The target is Ranaspumin-5, from Hyloidea.

Target sequence: MGAPGGAAGPLLVLNILGSVVHETKPPEGVNLALKGIASSDSIASNGSVTGLAAKAIDGIRVSDFFKGHCSLTNGLNNPTWWKVDLKKSYKISSVFVTNRDDCCTERLLHAEIRIGSNPDHNHNPICAEVKTVASSNIGFCCGGMEGRYVSVSVPRKEQLSLCEVEVYGDLKKVLHCA

Starting binder sequence: QNLTIDEVAFNIHVIAANIKDKKLARKKLKDFLKIVEKMMKKGKFSELEEKDILKYYEKNKKEVEEAIKKQ

Folding the sequences together gives this model.
Amino acid sequence: MGAPGGAAGPLLVLNILGSVVHETKPPEGVNLALKGIASSDSIASNGSVTGLAAKAIDGIRVSDFFKGHCSLTNGLNNPTWWKVDLKKSYKISSVFVTNRDDCCTERLLHAEIRIGSNPDHNHNPICAEVKTVASSNIGFCCGGMEGRYVSVSVPRKEQLSLCEVEVYGDLKKVLHCA
Amino acid sequence: QNLTIDEVAFNIHVIAANIKDKKLARKKLKDFLKIVEKMMKKGKFSELEEKDILKYYEKNKKEVEEAIKKQ
């Protein structure tokens, strides 16, 4: 079973760290983030839509913020961050991120995807850095990095918006990512 | 008018989604884009922001046109 309820995504993912992952094939395994607990440095609204952290793990890849499926931080913190507690440590094969595409796509540039055992994401190793926002759907191969926590942080004062974060992996075996 | 990028996106959304008369929505989108294009010419937005605005405008214009066809 691939990613459930996926919105149409662009066809190309650029991954500067690890293998390039094309969005046209679903990853192996189950999206571990769906049962996780999301948090962020802050929660902000735009118009009547509130960007709760949990919206980034609701299983819906819709990238228009105003459709109500994206997180949003308030832009007052440096760094700005979002994270999911998977509740157990897994060998993480890949992470997929769906950026907002109604505006402001550059806000995700240079975000760090980190995976590890520390609830403070700053102490967890980097899986990948977002180096392009040409596509709203961005996949990263994490090569079996072990962790309970997956974070997306931007190392500057900025608003962070994530419309979906998907985490694929297994308790024991390293699944293929690309 | 002096709108932030977030306010531009919000206005496009509201015009396209919340105006019930979709022929009116089409007209208001066109008029709103003229305002935003003047702001672009004044350098209010980066190159990436301009691309994002135009892409979102075209997406919403297409949705409004399809809604008119269904009326």

Every structure and every change in binding described here is a computational prediction, and none has been confirmed by measurement.

Problem 1. What is the predicted binding outcome of E49K, in helix 3 of the starting binder?

Solution. A large reduction. Binder E49 lies close to target E106, so replacing it with lysine looks like a way to turn repulsion into attraction. Yet the variant has no reliable modelled position on the target, and the original contacts do not explain why. The starting binder remains the working design.

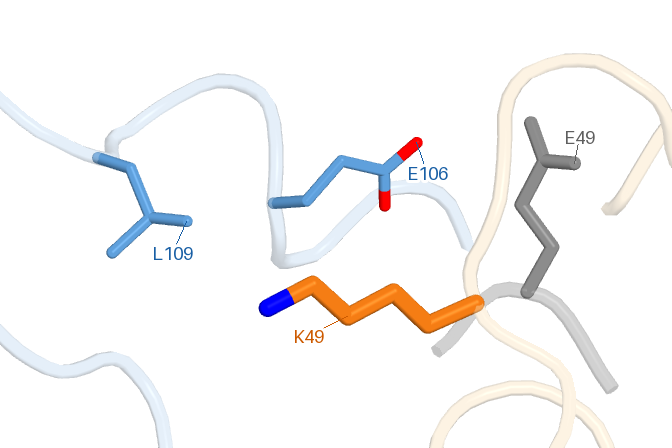
E49K overlaid on the earlier pose near target E106 and L109, with the old side chain in gray, the new one in orange and target residues in blue. In every panel, a dashed line is a polar contact in that particular model; the text follows the consensus of the predictions, so the two can differ.

Problem 2. True or false: I5F, in helix 1, is expected to cost the binder some of its binding.

Solution. True, the predicted loss is large. Binder I5 rests against target C103 and C104, and with phenylalanine there, no convincing complex emerges. Both side chains are hydrophobic, so the difficulty may be shape: a broad, rigid ring may not fit where isoleucine does. I5 stays.

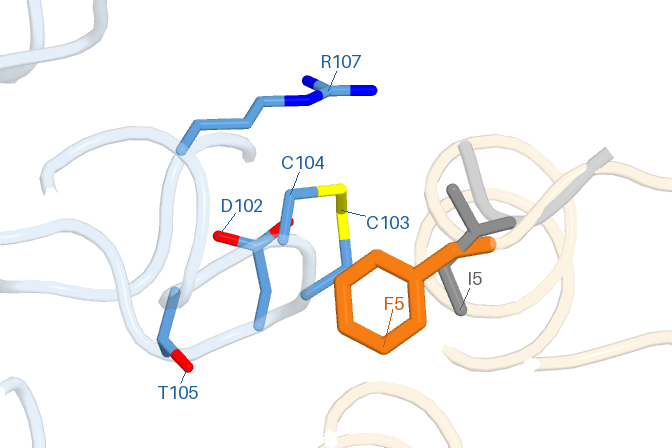
I5F overlaid on the earlier pose, with target D102, C103, C104, T105 and R107.

Problem 3. How does F10L, in helix 1, change predicted affinity for the target?

Solution. It probably raises it. Binder F10 packs against target G47 and F66, and leucine keeps the same partners, so the contacts alone do not account for the gain. A smaller, more flexible hydrophobic side chain may settle more comfortably between the glycine and the aromatic ring. F10L enters the working design.

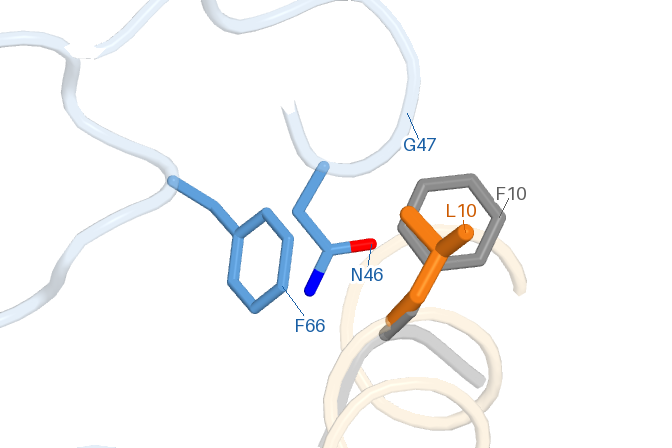
F10L beside target N46, G47 and F66.

Problem 4. What happens to modelled binding with D52S, in helix 3?

Solution. It falls. Binder D52 lies against target C103 and T105, and hydrogen-bonds to the backbone of C104 and T105 as well as the T105 side chain. Serine only grazes target D102 and T105. It removes a negative charge near target E106, but it is probably too short to replace the carboxylate's hydrogen bonds. D52 is retained.

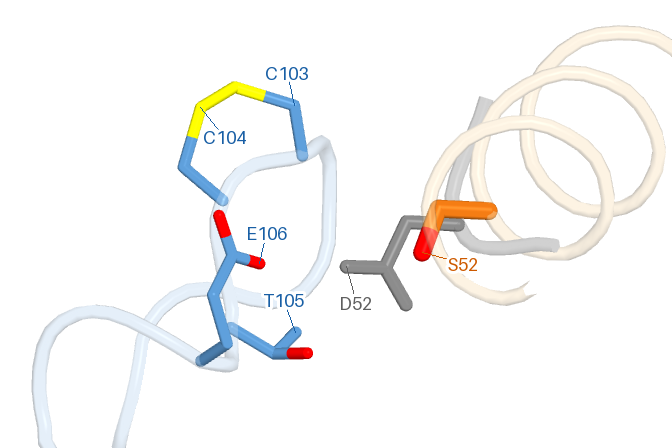
D52S with target C103, C104, T105 and E106.

Problem 5. True or false: A9M, in helix 1, would weaken predicted binding.

Solution. True, and by a wide margin. Methionine touches target F66 and C103 just as alanine does, but other contacts suffer. Binder D6 loses its salt bridge to target R100, and binder D52 loses its hydrogen bonds to the backbone and side chain of target T105. The longer side chain plausibly acts as a wedge, disturbing polar contacts on both helices. The working design keeps A9.

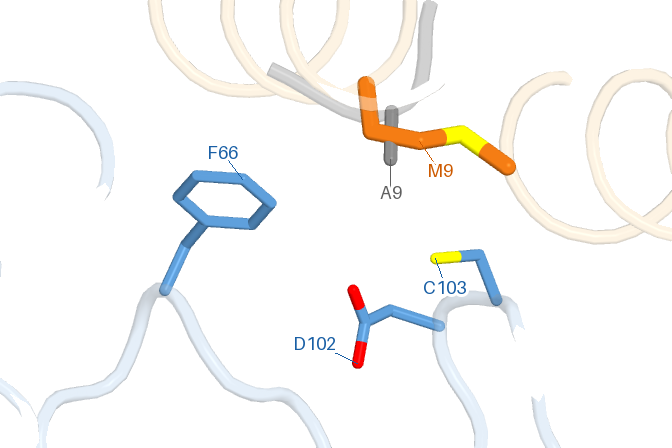
A9M next to target F66, D102 and C103.

Problem 6. How is H13Y, in helix 1, expected to change affinity?

Solution. It probably lowers it sharply. Binder H13 leans on target F66. Tyrosine could in principle pair with that ring too, but the variant cannot be placed on the target with confidence. Its greater length may be hard to accommodate here. The mutation is dropped.

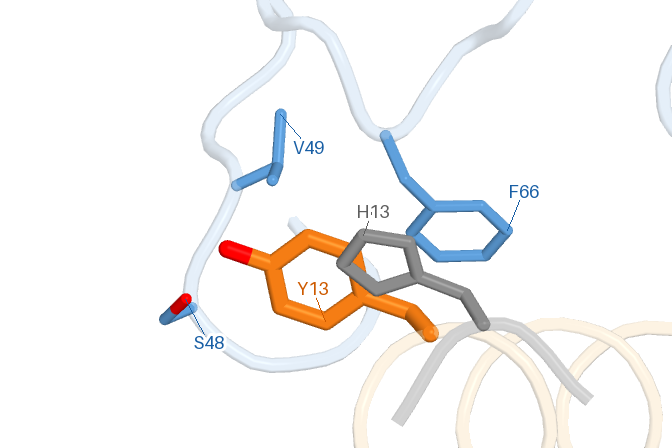
H13Y overlaid on the earlier pose, with target S48, V49 and F66.

Problem 7. What is the computed binding outcome of D6E, in helix 1?

Solution. A large reduction. Binder D6 forms salt bridges with target R100 and R107 and a backbone hydrogen bond with target N46. Glutamate preserves the charge and adds just a methylene group, yet no dependable binding arrangement is found. This suggests that the position of the carboxylate matters along with its charge. D6 stays.

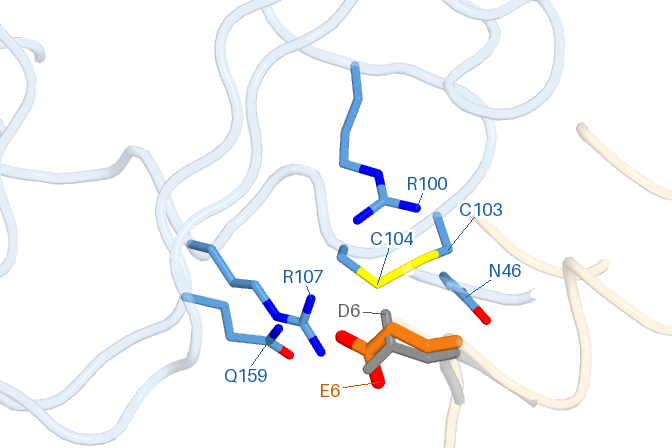
D6E overlaid on the earlier pose, with target residues including N46, R100 and R107.

Problem 8. True or false: E49K, made now in the design carrying L10, is expected to cost binding.

Solution. True, much of the predicted binding is lost. Binder E49 still sits near the like charge of target E106, and reversing it again leaves the binder's placement uncertain. The cause remains unclear, but an apparent charge clash is evidently not always an opportunity. E49 is kept.

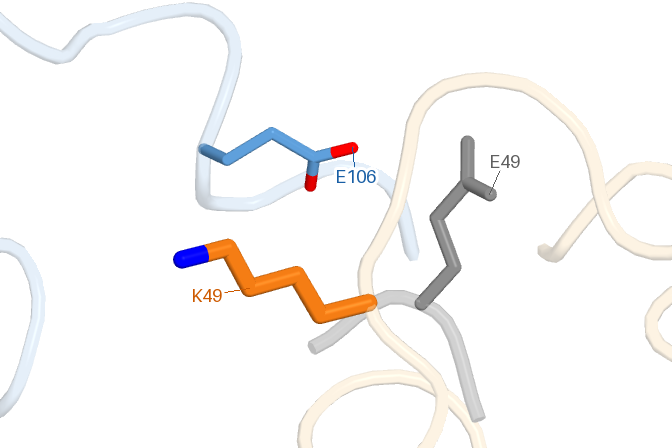
E49K overlaid on the earlier pose beside target E106.

Problem 9. How does D6T change modelled affinity?

Solution. It probably lowers it greatly. Threonine is neutral, so it cannot reproduce the salt bridges from binder D6 to target R100 and R107, and its branched shape is less suited to a helix. Either could help explain why no credible complex is obtained. The working design is unchanged.

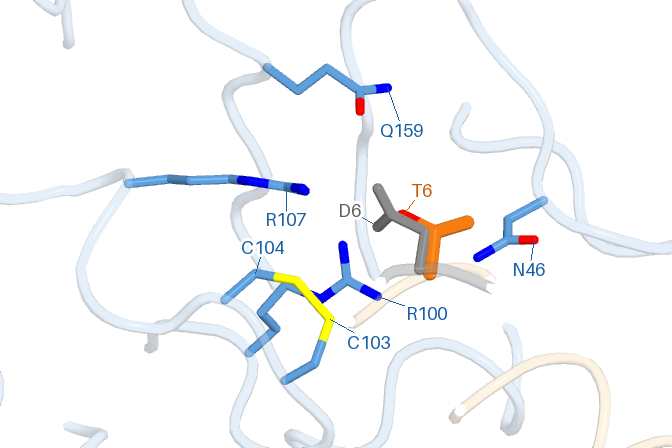
D6T overlaid on the earlier pose, with target residues including N46, R100 and R107.

Problem 10. What does L10V do to predicted binding?

Solution. It reduces it substantially. Binder L10 reaches both G47 and F66 on the target, whereas valine reaches only F66. The binder also shifts, and its D6 loses the salt bridge to target R100. Taken with the phenylalanine result, this suggests a preferred size and shape, with valine too short and the ring somewhat bulky. L10 remains.

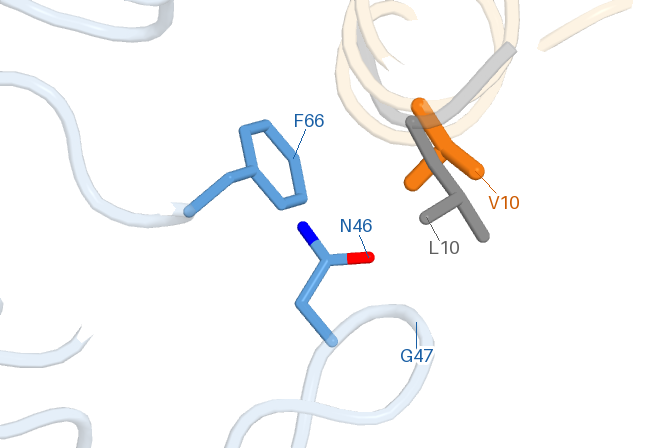
L10V beside target N46, G47 and F66.

Problem 11. True or false: K55R, in helix 3, would cost the binder some of its predicted binding.

Solution. False; it is predicted to gain binding. Binder K55 has no lasting contact with the target, while arginine hydrogen-bonds to the backbone of target D101. The charge is the same, so the benefit likely comes from the reach of the guanidinium group and its wider spread of hydrogen-bond donors. K55R joins F10L in the working design.

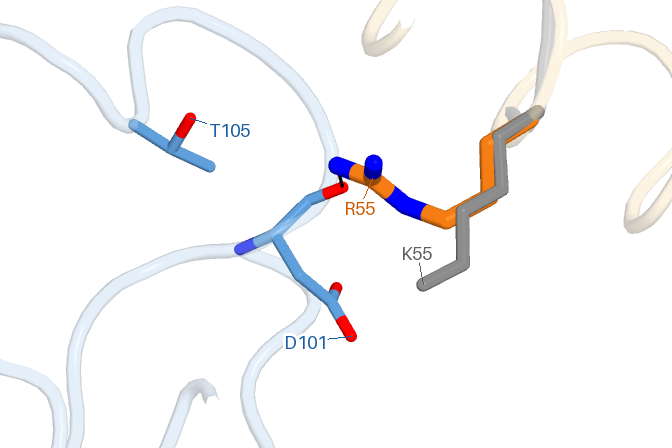
K55R with target D101 and T105.

Problem 12. How does D6E change expected affinity with R55 now in place?

Solution. It probably lowers it a great deal. In this trial the glutamate can be modelled at the interface, where it keeps the salt bridges to target R100 and R107, packs against R107 and hydrogen-bonds to target N46. However, the original backbone hydrogen bond with N46 is gone, the binder shifts, and binder D52 is no longer close to target E106. The longer side chain seems to reach the arginines only by displacing the binder. D6 is retained.

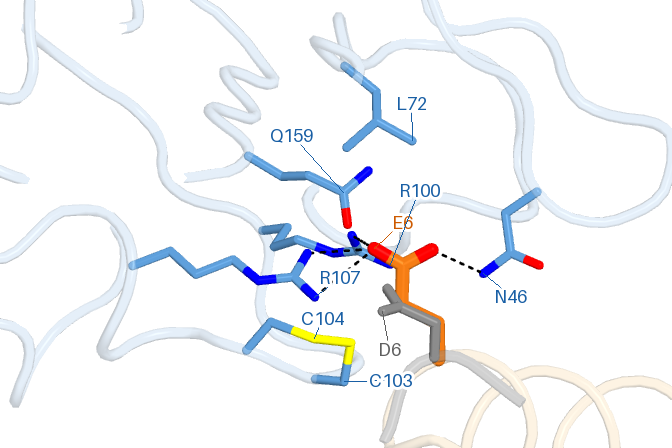
D6E among target residues including N46, R100 and R107.

Problem 13. What is the predicted binding outcome of D6T in the design carrying L10 and R55?

Solution. A large reduction. Once again, replacing the aspartate that pairs with target R100 and R107 leaves no well-defined complex. The added arginine on binder helix 3 apparently cannot make up for that loss on helix 1. The mutation is not carried forward.

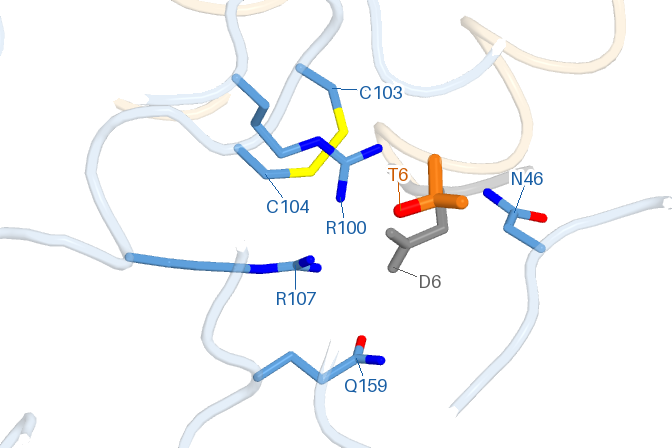
D6T overlaid on the earlier pose, with target residues including N46, R100 and R107.

Problem 14. True or false: K59R, in helix 3, is expected to weaken binding.

Solution. False; modelled binding improves. Binder K59 forms a salt bridge with target D64, and arginine pairs with target D101 instead. Binder R55 and R59 now engage the same aspartate, through its backbone and side chain respectively. Binder D52 also ceases to sit close to the like charge of target E106. The new pairing may be the more useful change, since that separation also occurs with D6E, which fares poorly. K59R is added to the working design.

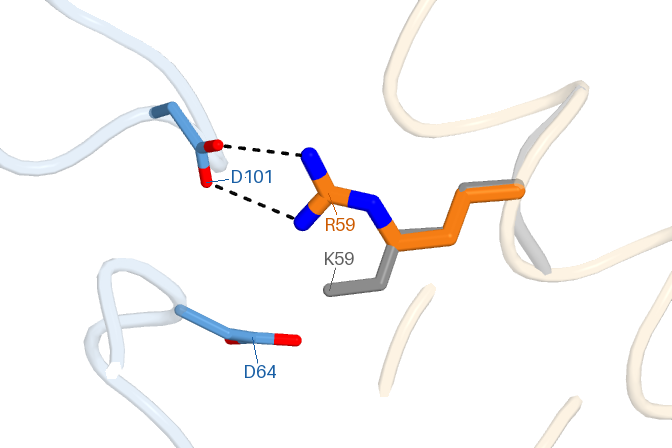
K59R with target D64 and D101.

Problem 15. How does R59W change computed affinity?

Solution. It probably lowers it steeply. The salt bridge from binder R59 to target D101 disappears, and tryptophan merely brushes target S63 and D64. Lysine and arginine each find an aspartate from this position, so this acidic patch appears to favor a long, positive side chain over a neutral ring. R59 stays.

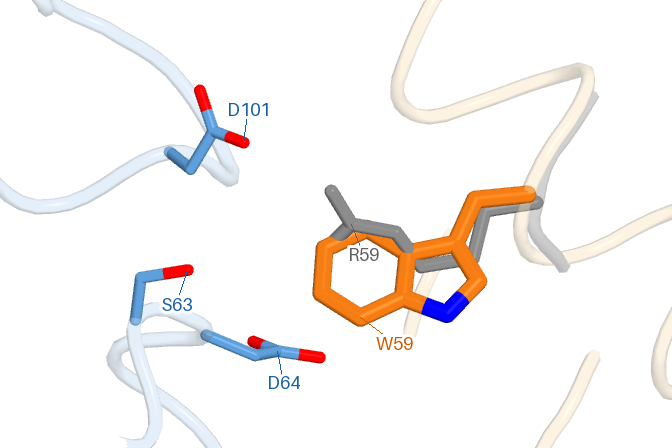
R59W near target S63, D64 and D101.

Problem 16. What binding outcome is predicted for D6S?

Solution. A reduction. In the current working design, binder D6 has a salt bridge to target R107 and a backbone hydrogen bond with target N46. Serine makes only glancing contact with target N46, F66, C103, C104 and R107. The predicted loss is milder than with glutamate or threonine, although those were tried in earlier designs. A small side chain may fit the space while lacking the charge to anchor there. D6 is kept.

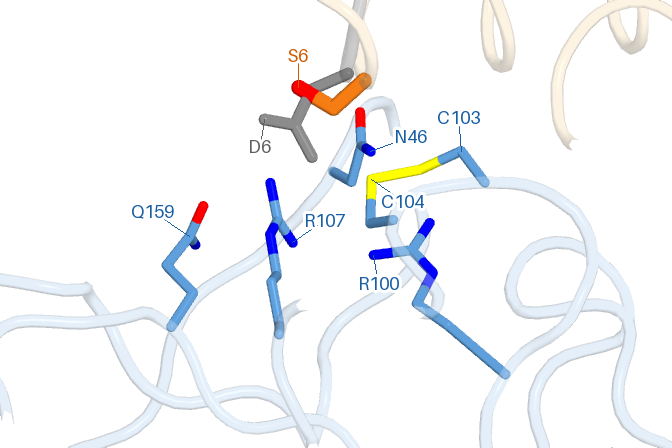
D6S among target residues including N46, C103, C104 and R107.

The best design overall carries F10L, K55R and K59R. Its predicted binding is far better than that of the starting binder, and its interface is modelled with confidence.

Final binder sequence: QNLTIDEVALNIHVIAANIKDKKLARKKLKDFLKIVEKMMKKGKFSELEEKDILRYYERNKKEVEEAIKKQ

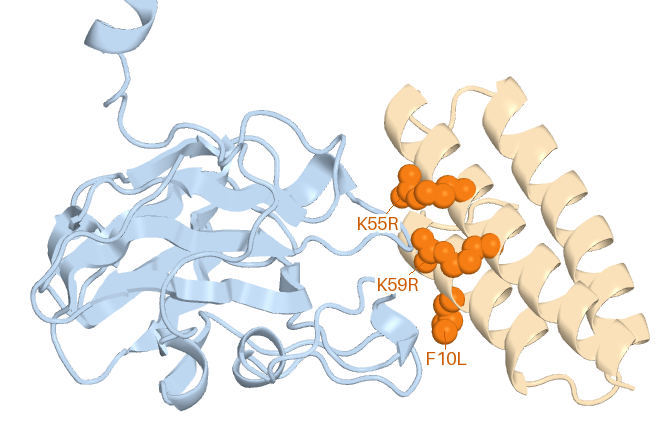
The whole final complex, with the target in pale blue, the binder in pale orange and the side chains that differ from the start as orange spheres.

Against this target, the predictions favor a closely fitted helix 1. Binder I5, A9, L10 and H13 cover target C103, C104, F66 and G47, with a small side chain preferred at position 9 and a medium hydrophobic one at position 10. Enlarging positions 5, 9 or 13 is disfavored in the forms tried, as is shortening position 10 to valine. At position 6, aspartate beats glutamate, threonine and serine, apparently because it offers target R107 a negative charge at the right distance.

On helix 3, the predictions favor aspartate at binder position 52, hydrogen-bonded to target C104 and T105, and arginines at positions 55 and 59, directed at target D101. Binder Y56 contacts target D64 and D102, while binder L48 and the loop residue S46 contact target E106, though no trial tests these positions. The modelled results argue against serine at position 52, tryptophan at position 59 and lysine at position 49, however attractive that charge reversal looks beside target E106.